The surface this nanobody covers is a stretch of helix and the neighbouring strands and loop of a Brassica protein with a Bet v I/major latex protein domain. It mixes hydrophobic side chains with charged ones.

Target sequence: MGLSGVLHVEVEVKSPAEKFWVALGDGSPLVKVSAERIETVDLENKSMTYSIIGGEMLEYYKTFKGTITVTPKGGGSILKWSAEFEKTGHEIEDPHVIKDFAVKNFKEIDEYLLKQSSV

Starting nanobody: QVQLQESGGGLVQSGGSLRLSCAASRNILFFLTIGWYRQAPGNQRELVASITNDGSTNYVDSVKGRFTISRDIAENTVYLQMNSLNPEDTAVYYCKGTRPGDEEDYDYWGKGTQVTVSS

Backbone model:
């Protein structure tokens, strides 16, 4: 396989998609110890893309573009996270650490939103 | 929660210029519309100019040709350049951001900045 790759995960959360989407726009960290830039926001489909533009992650990935899409499911939501990346070398692993951070973030956002509605 | 902070108001002579800034605490691409409103004493708050997510602009007739709304996405800031000011432009100017919601939109207002145009 070449240096380019894709990684993805889906996470089911309890909060409604509208509320989750608004919370994402409020600026939760999307990557660990890196600078990021929002590239696109699709308001109708509740989808956004971002790039890593600084920090240590650029030593491992020449490019990294993440996409988050929030889709309703029953009273809750499905969070789809994907990454398109190009590694700096063949020895570099796929960015599972970044994926795990995103999953943790989604669960923390969901927990925050659930506490807000119980108050 | 997203916050909007206006600045750049003040006292200016008729025929003068001012530039207002509306700094957002989060990425402005998440807003459907960001606009400037103004309220003179005894009057209702009225739209002056707005810019949509896609960059399209809208102006009320009384300011066309004199005011320009613009944005700097990297700085999360929306500007209102006000030229050829006259005393009728005297008002408190408010920044409003609107995010789309499934049932109702979310409105965010700044605290306002005073513009006073002397004759």
């Amino acid at each position: 396989m070449g240096l380019s790759g894709v990684l993805h995960v889906e996470v089911e959360v309890k909060s409604p998609a509208e509320k989750f989407w608004v919370a994402l726009g409020d600026g939760s960290p999307l990557v660990k110890v890196s600078a990021e830039r929002i590239e696109t926001v699709d308001l109708e489909n509740k989808s956004m893309t971002y790039s890593i533009i600084g920090g240590e992650m650029l030593e491992y990935y020449k490019t990294f573009k993440g996409t988050i899409t929030v889709t309703p499911k029953g009273g809750g939501s499905i969070l789809k996270w994907s990454a398109e990346f190009e590694k700096t070398g063949h020895e570099i692993e796929d960015p599972h650490v970044i994926k795990d951070f995103a999953v943790k973030n989604f669960k923390e956002i969901d927990e925050y939103l659930l506490k807000q509605s119980s108050v | 929660q997203v916050q909007l902070q206006e600045s750049g108001g003040g006292l200016v002579q008729s025929g003068g210029s001012l530039r207002l800034s509306c700094a957002a605490s989060r990425n402005i691409l998440f807003f459907l519309t960001i606009g400037w409103y103004r309220q003179a004493p005894g009057n209702q708050r009225e739209l002056v100019a707005s810019i949509t997510n896609d960059g399209s602009t809208n102006y009320v007739d009384s300011v066309k040709g004199r005011f320009t709304i613009s944005r700097d996405i990297a700085e999360n800031t929306v500007y209102l350049q006000m030229n050829s000011l006259n005393p009728e432009d005297t008002a408190v100017y408010y920044c409003k951001g609107t995010r789309p919601g499934d049932e109702e939109d979310y409105d965010y207002w700044g605290k306002g900045t005073q513009v006073t145009v002397s004759s």

All structures and binding changes here are a computational model's predictions rather than observations. Numbering runs sequentially along each chain, without an antibody scheme.

The target's helical part runs from Glu18 to Asp26, its strands supply Ile38 to Val41 and Met48, and Leu43 lies in a loop. The nanobody meets them mainly with its binding loops, CDR1, CDR2 and CDR3. Every mutation is made in the incumbent, the best nanobody so far.

## Design 1: position 104

With Glu104 to Asn, the nanobody is predicted to bind much like the incumbent, here the starting sequence. Neither side chain at this CDR3 position keeps a steady contact with the target, which probably explains why the charge is dispensable. Glu104 stays.

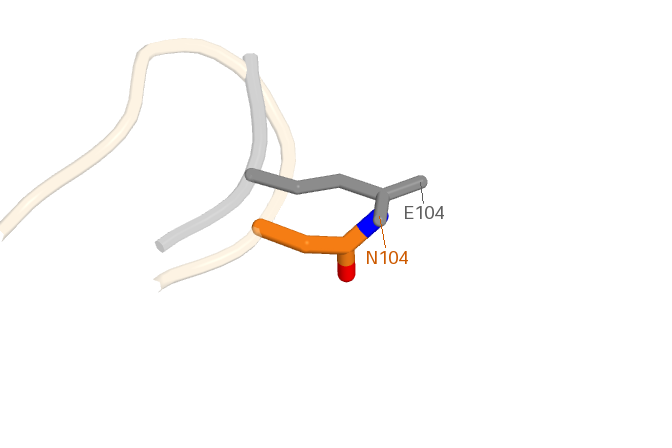
Glu104 to Asn, with the old side chain gray and the new one orange; target residues, blue in these close-ups, are too distant to appear. Each close-up shows one of several predicted models, with close polar atoms joined by dashes; the text goes by what most predictions agree on, which may be fewer bonds.

## Design 2: positions 27 and 99

Asn27 to Phe and Arg99 to Ile together are expected to make a poorer binder. In CDR1, Asn27 rests against target Ile38. In CDR3, Arg99 lies on target Gly25, hydrogen-bonds to the Val22 backbone and forms a salt bridge with Asp26. Isoleucine can make neither polar interaction, but the variant cannot be placed reliably and either mutation could be responsible. Both are dropped.

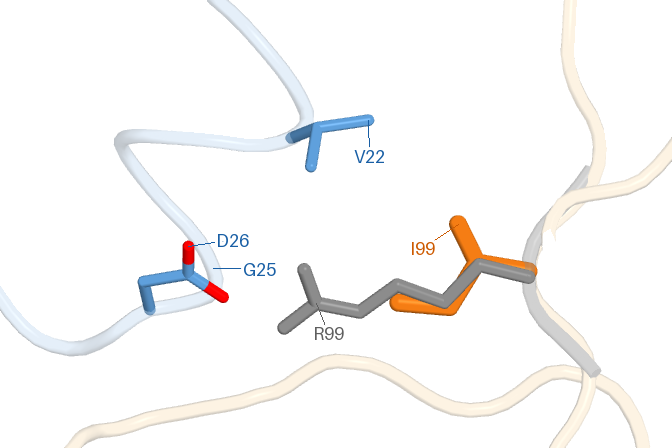
Arg99 to Ile, overlaid on the earlier pose, beside target Val22, Gly25 and Asp26.

## Design 3: position 32

The Leu32 to Lys variant forms a tighter predicted complex and becomes the incumbent. In CDR1, leucine packs against target Leu43, whereas lysine only grazes it. The contacts do not explain the gain, though they suggest this position need not be hydrophobic.

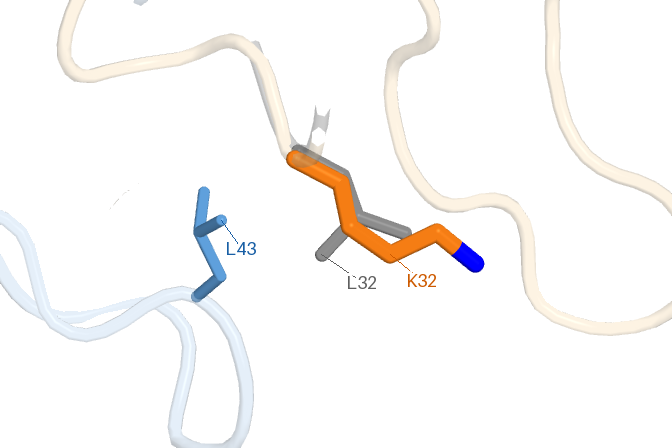
Leu32 to Lys beside target Leu43.

## Design 4: position 106

In CDR3, Tyr106 to Trp leaves modelled binding about the same. Tyrosine hydrogen-bonds to target Glu18 and leans on Val22, while tryptophan finds no lasting contact. The nanobody also loses Arg99's packing on Val22 and Asp102's backbone hydrogen bond to Glu18. These contacts appear to contribute little, and Tyr106 stays.

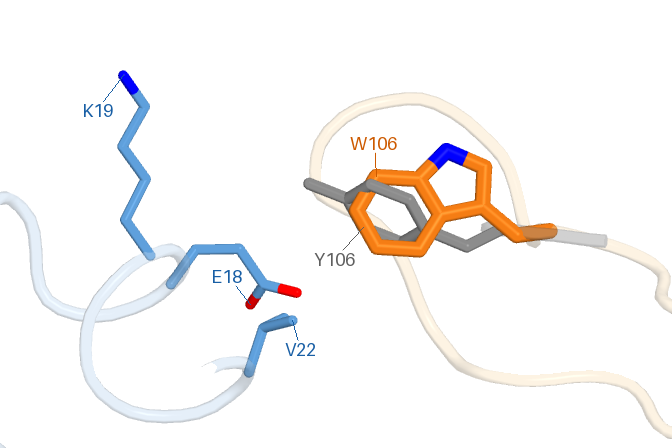
Tyr106 to Trp near target Glu18, Lys19 and Val22.

## Design 5: positions 29 and 99

With Leu29 to Ser and Arg99 to Asn, predicted binding is much looser, and no convincing pose emerges. Serine offers little to replace the hydrophobic contact between CDR1's Leu29 and target Val41. Asparagine lacks the reach and charge that arginine brings to target Asp26. Either loss could matter, and neither mutation is kept.

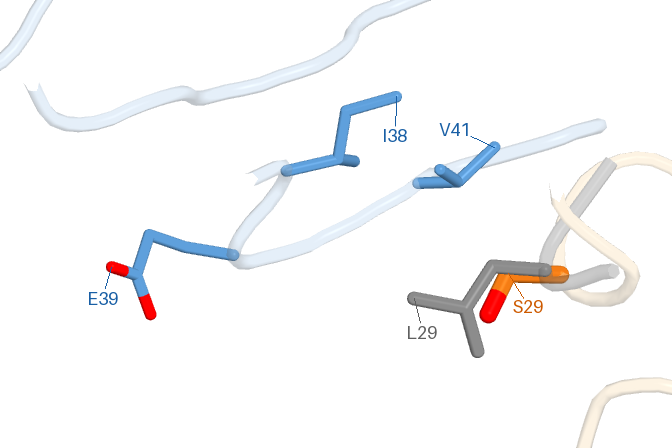
Leu29 to Ser near target Ile38, Glu39 and Val41.

## Design 6: position 30

Phe30 to Asn is expected to make a far poorer binder, and is discarded. This CDR1 ring nestles against target Trp21, Gly25, Val41 and Met48, spanning helix and strands. With asparagine the pose becomes uncertain, presumably because a small polar amide cannot cover that hydrophobic patch.

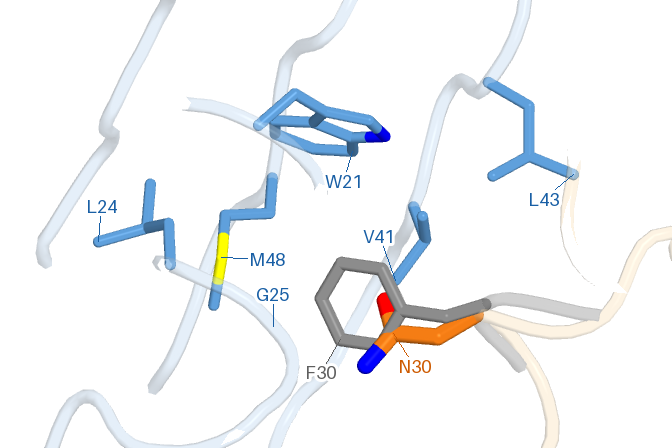
Phe30 to Asn among target Trp21, Leu24, Gly25, Val41, Leu43 and Met48.

## Design 7: position 102

The Asp102 to Leu variant forms a far weaker predicted complex, with no dependable pose. In CDR3, Asp102 makes a salt bridge with target Lys46 and a backbone hydrogen bond to Glu18, touching that residue despite their like charges. A bulky hydrophobic group may fit badly in such polar surroundings. Aspartate stays.

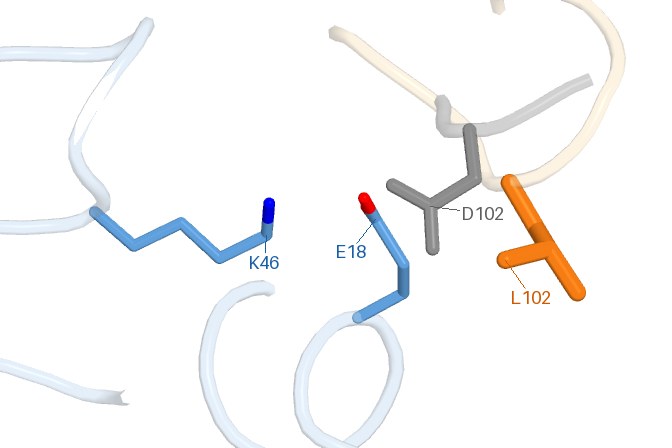
Asp102 to Leu near target Glu18 and Lys46.

## Design 8: position 29

In CDR1, Leu29 to Phe sharply weakens modelled binding and is set aside. Leucine sits against target Val41, but the phenylalanine variant has no trustworthy placement. Since both residues are hydrophobic, the likely issue is shape: a broad, rigid ring may not fit where a branched chain does.

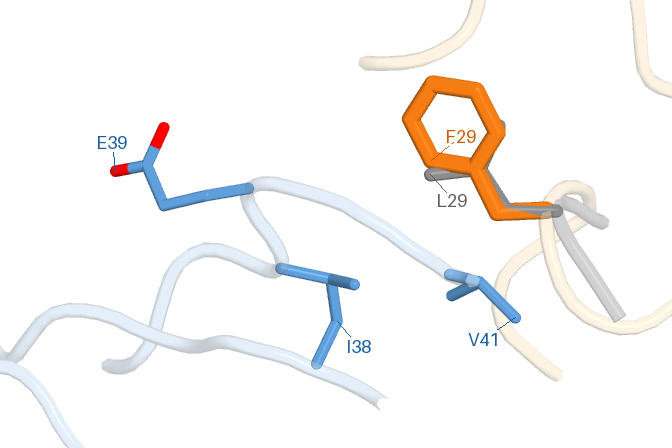
Leu29 to Phe near target Ile38, Glu39 and Val41.

## Design 9: position 106

With Tyr106 to Phe, predicted binding roughly matches the incumbent's. Removing the hydroxyl ends the hydrogen bond to target Glu18, and the ring no longer holds against Val22. The nanobody's Asp102 also loses its backbone bond to Glu18. Again these contacts look expendable, and the incumbent stands.

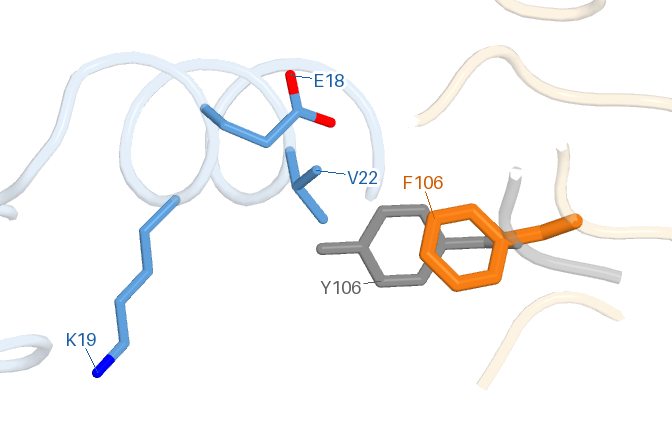
Tyr106 to Phe near target Glu18, Lys19 and Val22.

## Design 10: position 31

Phe31 to Asp is expected to make a far better binder, and it becomes the incumbent. Both side chains at this CDR1 position merely brush target Leu43, so the effect may be indirect. The nanobody's Lys32 now packs against Leu43, while Arg99 hydrogen-bonds to the target's Gly25 backbone and Tyr106 to Asp26. In exchange, Phe30 leaves Met48, Arg99 stops packing on Val22, and Asp102 loses its backbone bond to Glu18. The loops may have settled into a better fit.

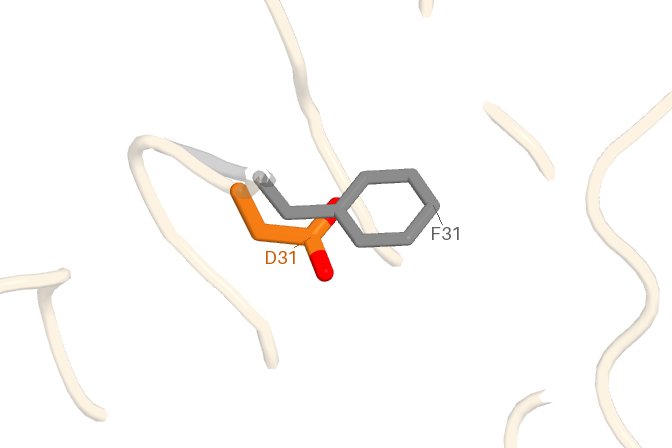
Phe31 to Asp, with no target residue near enough to draw.

## Design 11: positions 54 and 102

The variant with Asp54 to Ser and Asp102 to Ser forms a predicted complex about as tight as the incumbent's. Position 54, in CDR2, has no steady target contact either way. Asp102 by now rests on target Lys19, whereas serine only skims Glu18, Lys19 and Val22. Position 102 therefore seems able to do without its charge if the replacement is small and polar. Neither mutation is adopted here.

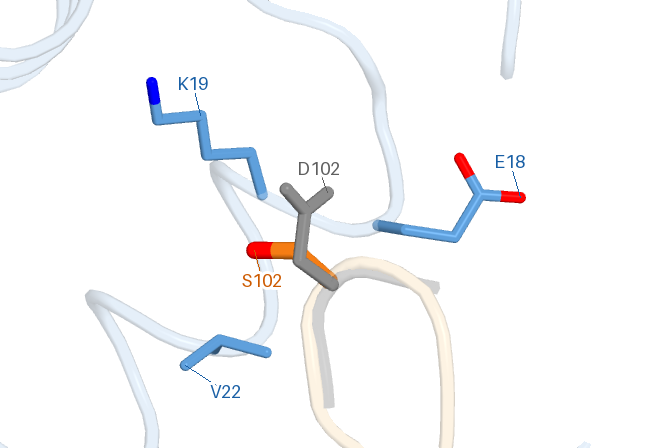
Asp102 to Ser near target Glu18, Lys19 and Val22.

## Design 12: positions 32 and 53

In CDR1 and CDR2, Lys32 to Glu and Asn53 to Asp greatly weaken modelled binding, leaving the pose unresolved. Both original residues press on target Leu43. Two new carboxylates may be costly to shield from water beside that hydrophobic side chain, though their separate effects are unknown. Both are dropped.

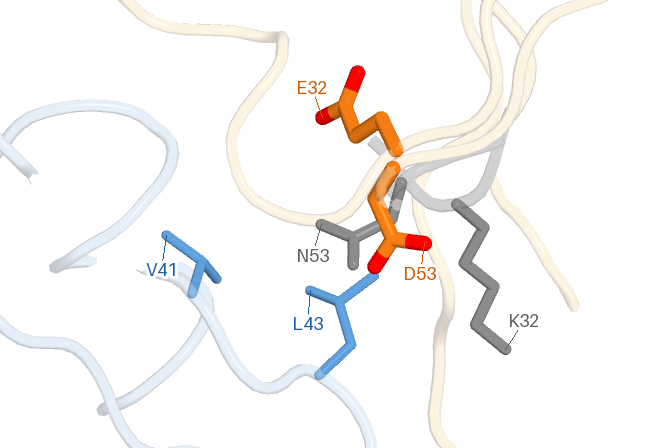
Lys32 to Glu and Asn53 to Asp, overlaid on the earlier pose, near target Val41 and Leu43.

## Design 13: position 53

With Asn53 to Gln, predicted binding is essentially unchanged. The longer amide keeps the contact with target Leu43 and adds a hydrogen bond to the Val41 backbone. A new hydrogen bond often just replaces one to water, which may be why it brings no clear gain. Asn53 stays.

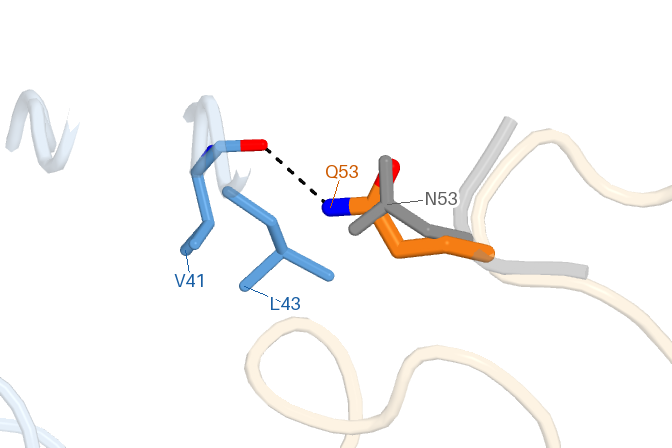
Asn53 to Gln beside target Val41 and Leu43.

## Design 14: positions 31 and 106

Asp31 to Phe and Tyr106 to Glu are expected to leave the nanobody on par with the incumbent, and are not kept. Position 31 still only brushes target Leu43, while glutamate gives up tyrosine's hydrogen bond to Asp26 and finds no steady partner. The nanobody's Arg26 gains a salt bridge with target Asp26, and Arg99 loses its bond to Gly25. Undoing a large gain might have been costly, so Glu106 may be compensating, but this pair cannot establish that.

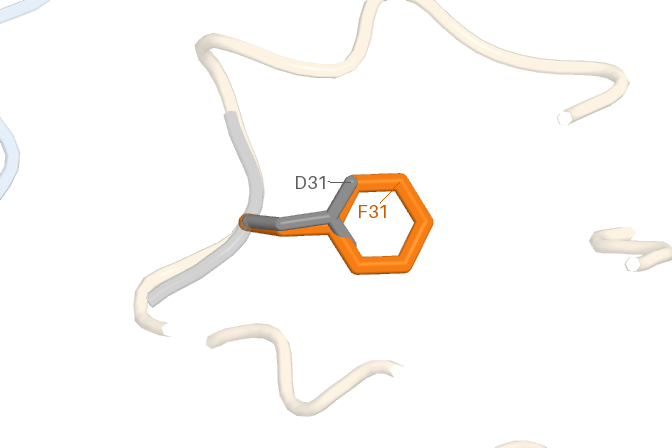
Asp31 to Phe, with no target residue close enough to show.

## Design 15: positions 29 and 101

The variant with Leu29 to Asn and Gly101 to Ala forms a much looser predicted complex, without a reliable pose. Leu29 lies against target Thr40 and Val41, where an amide is probably a poor substitute. In CDR3, Gly101 lightly touches target Glu18 and Val22, and a methyl group could restrict the loop. The two effects are entangled, and both mutations are discarded.

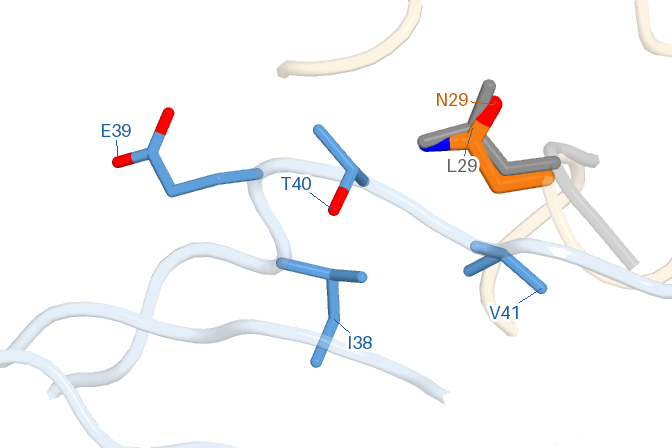
Leu29 to Asn near target Ile38, Glu39, Thr40 and Val41.

## Design 16: position 30

In CDR1, Phe30 to His severely weakens modelled binding and leaves the placement uncertain. The incumbent's ring contacts target Trp21, Leu24, Gly25 and Val41. Histidine is aromatic but smaller and more polar, so, taken with asparagine, it suggests this patch needs a large nonpolar face. Phe30 stays.

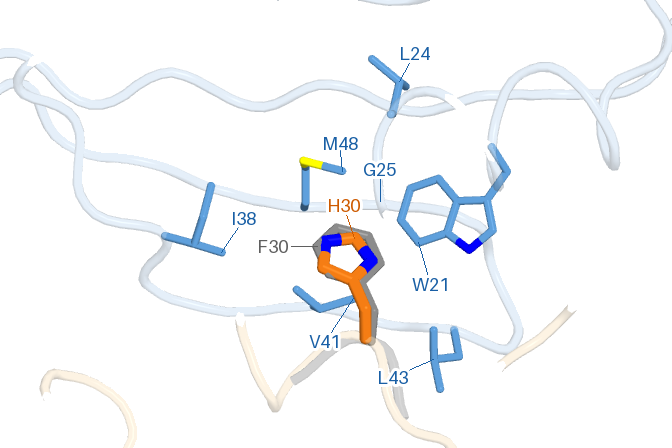
Phe30 to His among target Trp21, Leu24, Gly25, Ile38, Val41, Leu43 and Met48.

## Design 17: positions 102 and 106

With Asp102 to Ser and Tyr106 to Glu, predicted binding is tighter, and both enter the incumbent. Serine trades packing on target Lys19 for glancing contact with Glu18, Lys19 and Val22, while glutamate loses tyrosine's bond to Asp26. The nanobody's Leu29 gains contact with target Ile38, and Arg99 loses its salt bridge to Asp26. These contacts do not readily explain the improvement. Each mutation has appeared before in a neutral pair but never alone, so neither can take the credit.

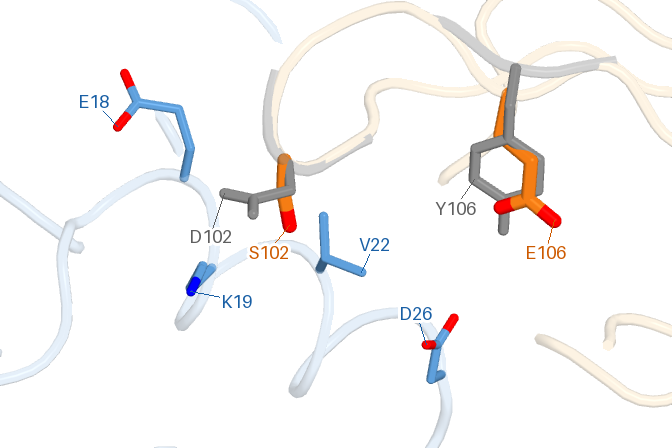
Asp102 to Ser and Tyr106 to Glu near target Glu18, Lys19, Val22 and Asp26.

## Design 18: position 101

Gly101 to Ala is expected to make a poorer binder, and is not kept. Glycine grazes target Glu18 and Val22, and alanine only Val22. The nanobody's Arg99 regains its salt bridge to Asp26, so a recovered contact is no guarantee of improvement. The loop may need glycine's backbone freedom.

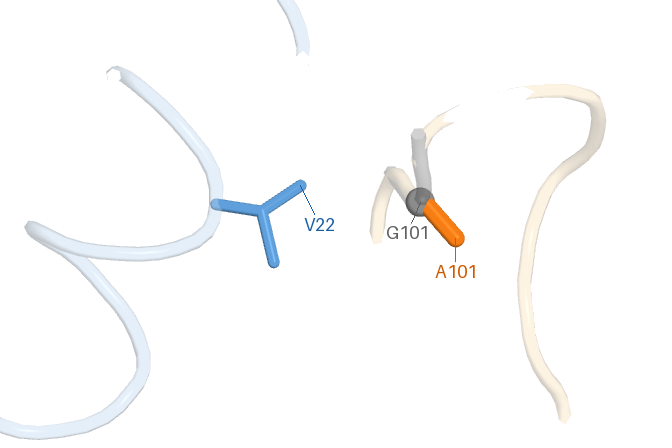
Gly101 to Ala beside target Val22.

## What the target asks of a binder

The best overall is design 17, carrying Phe31 to Asp, Leu32 to Lys, Asp102 to Ser and Tyr106 to Glu. Its interface is confidently modelled, and its predicted binding is far stronger than the starting nanobody's.

Final nanobody: QVQLQESGGGLVQSGGSLRLSCAASRNILFDKTIGWYRQAPGNQRELVASITNDGSTNYVDSVKGRFTISRDIAENTVYLQMNSLNPEDTAVYYCKGTRPGSEEDEDYWGKGTQVTVSS

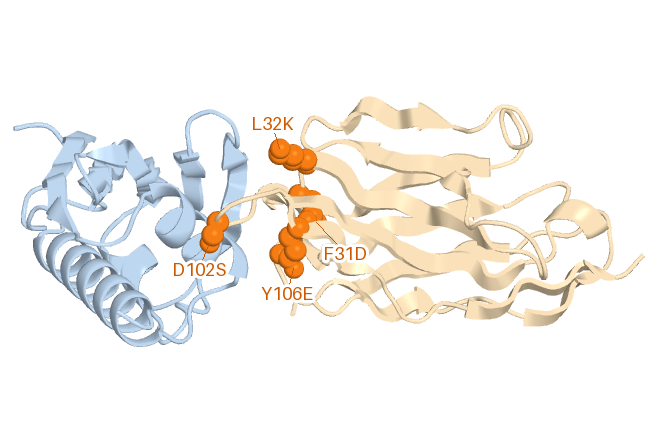
The final complex, with the target pale blue, the nanobody pale orange and side chains that differ from the start as orange spheres.

The predictions favor a hydrophobic anchor in CDR1: a large nonpolar ring at position 30 against target Trp21, Leu24, Gly25 and Val41, and leucine at 29 against Ile38 and Val41. Around it, the nanobody's Asn27 touches Ile38, while Lys32, Pro100 and a neutral amide at 53 flank Leu43. On the helix, Arg26 pairs with target Asp26 and Arg99 hydrogen-bonds to the Gly25 backbone, though neither arginine is tested alone.

Away from the anchor, the predictions favor aspartate at 31, glycine at 101, and serine at 102 together with glutamate at 106, where an aromatic ring seems unnecessary. They disfavor polar replacements at 30, phenylalanine at 29, leucine at 102 and paired acids at 32 and 53. Small polar residues at 29 and replacements for Arg99 also fare poorly, although only alongside other mutations.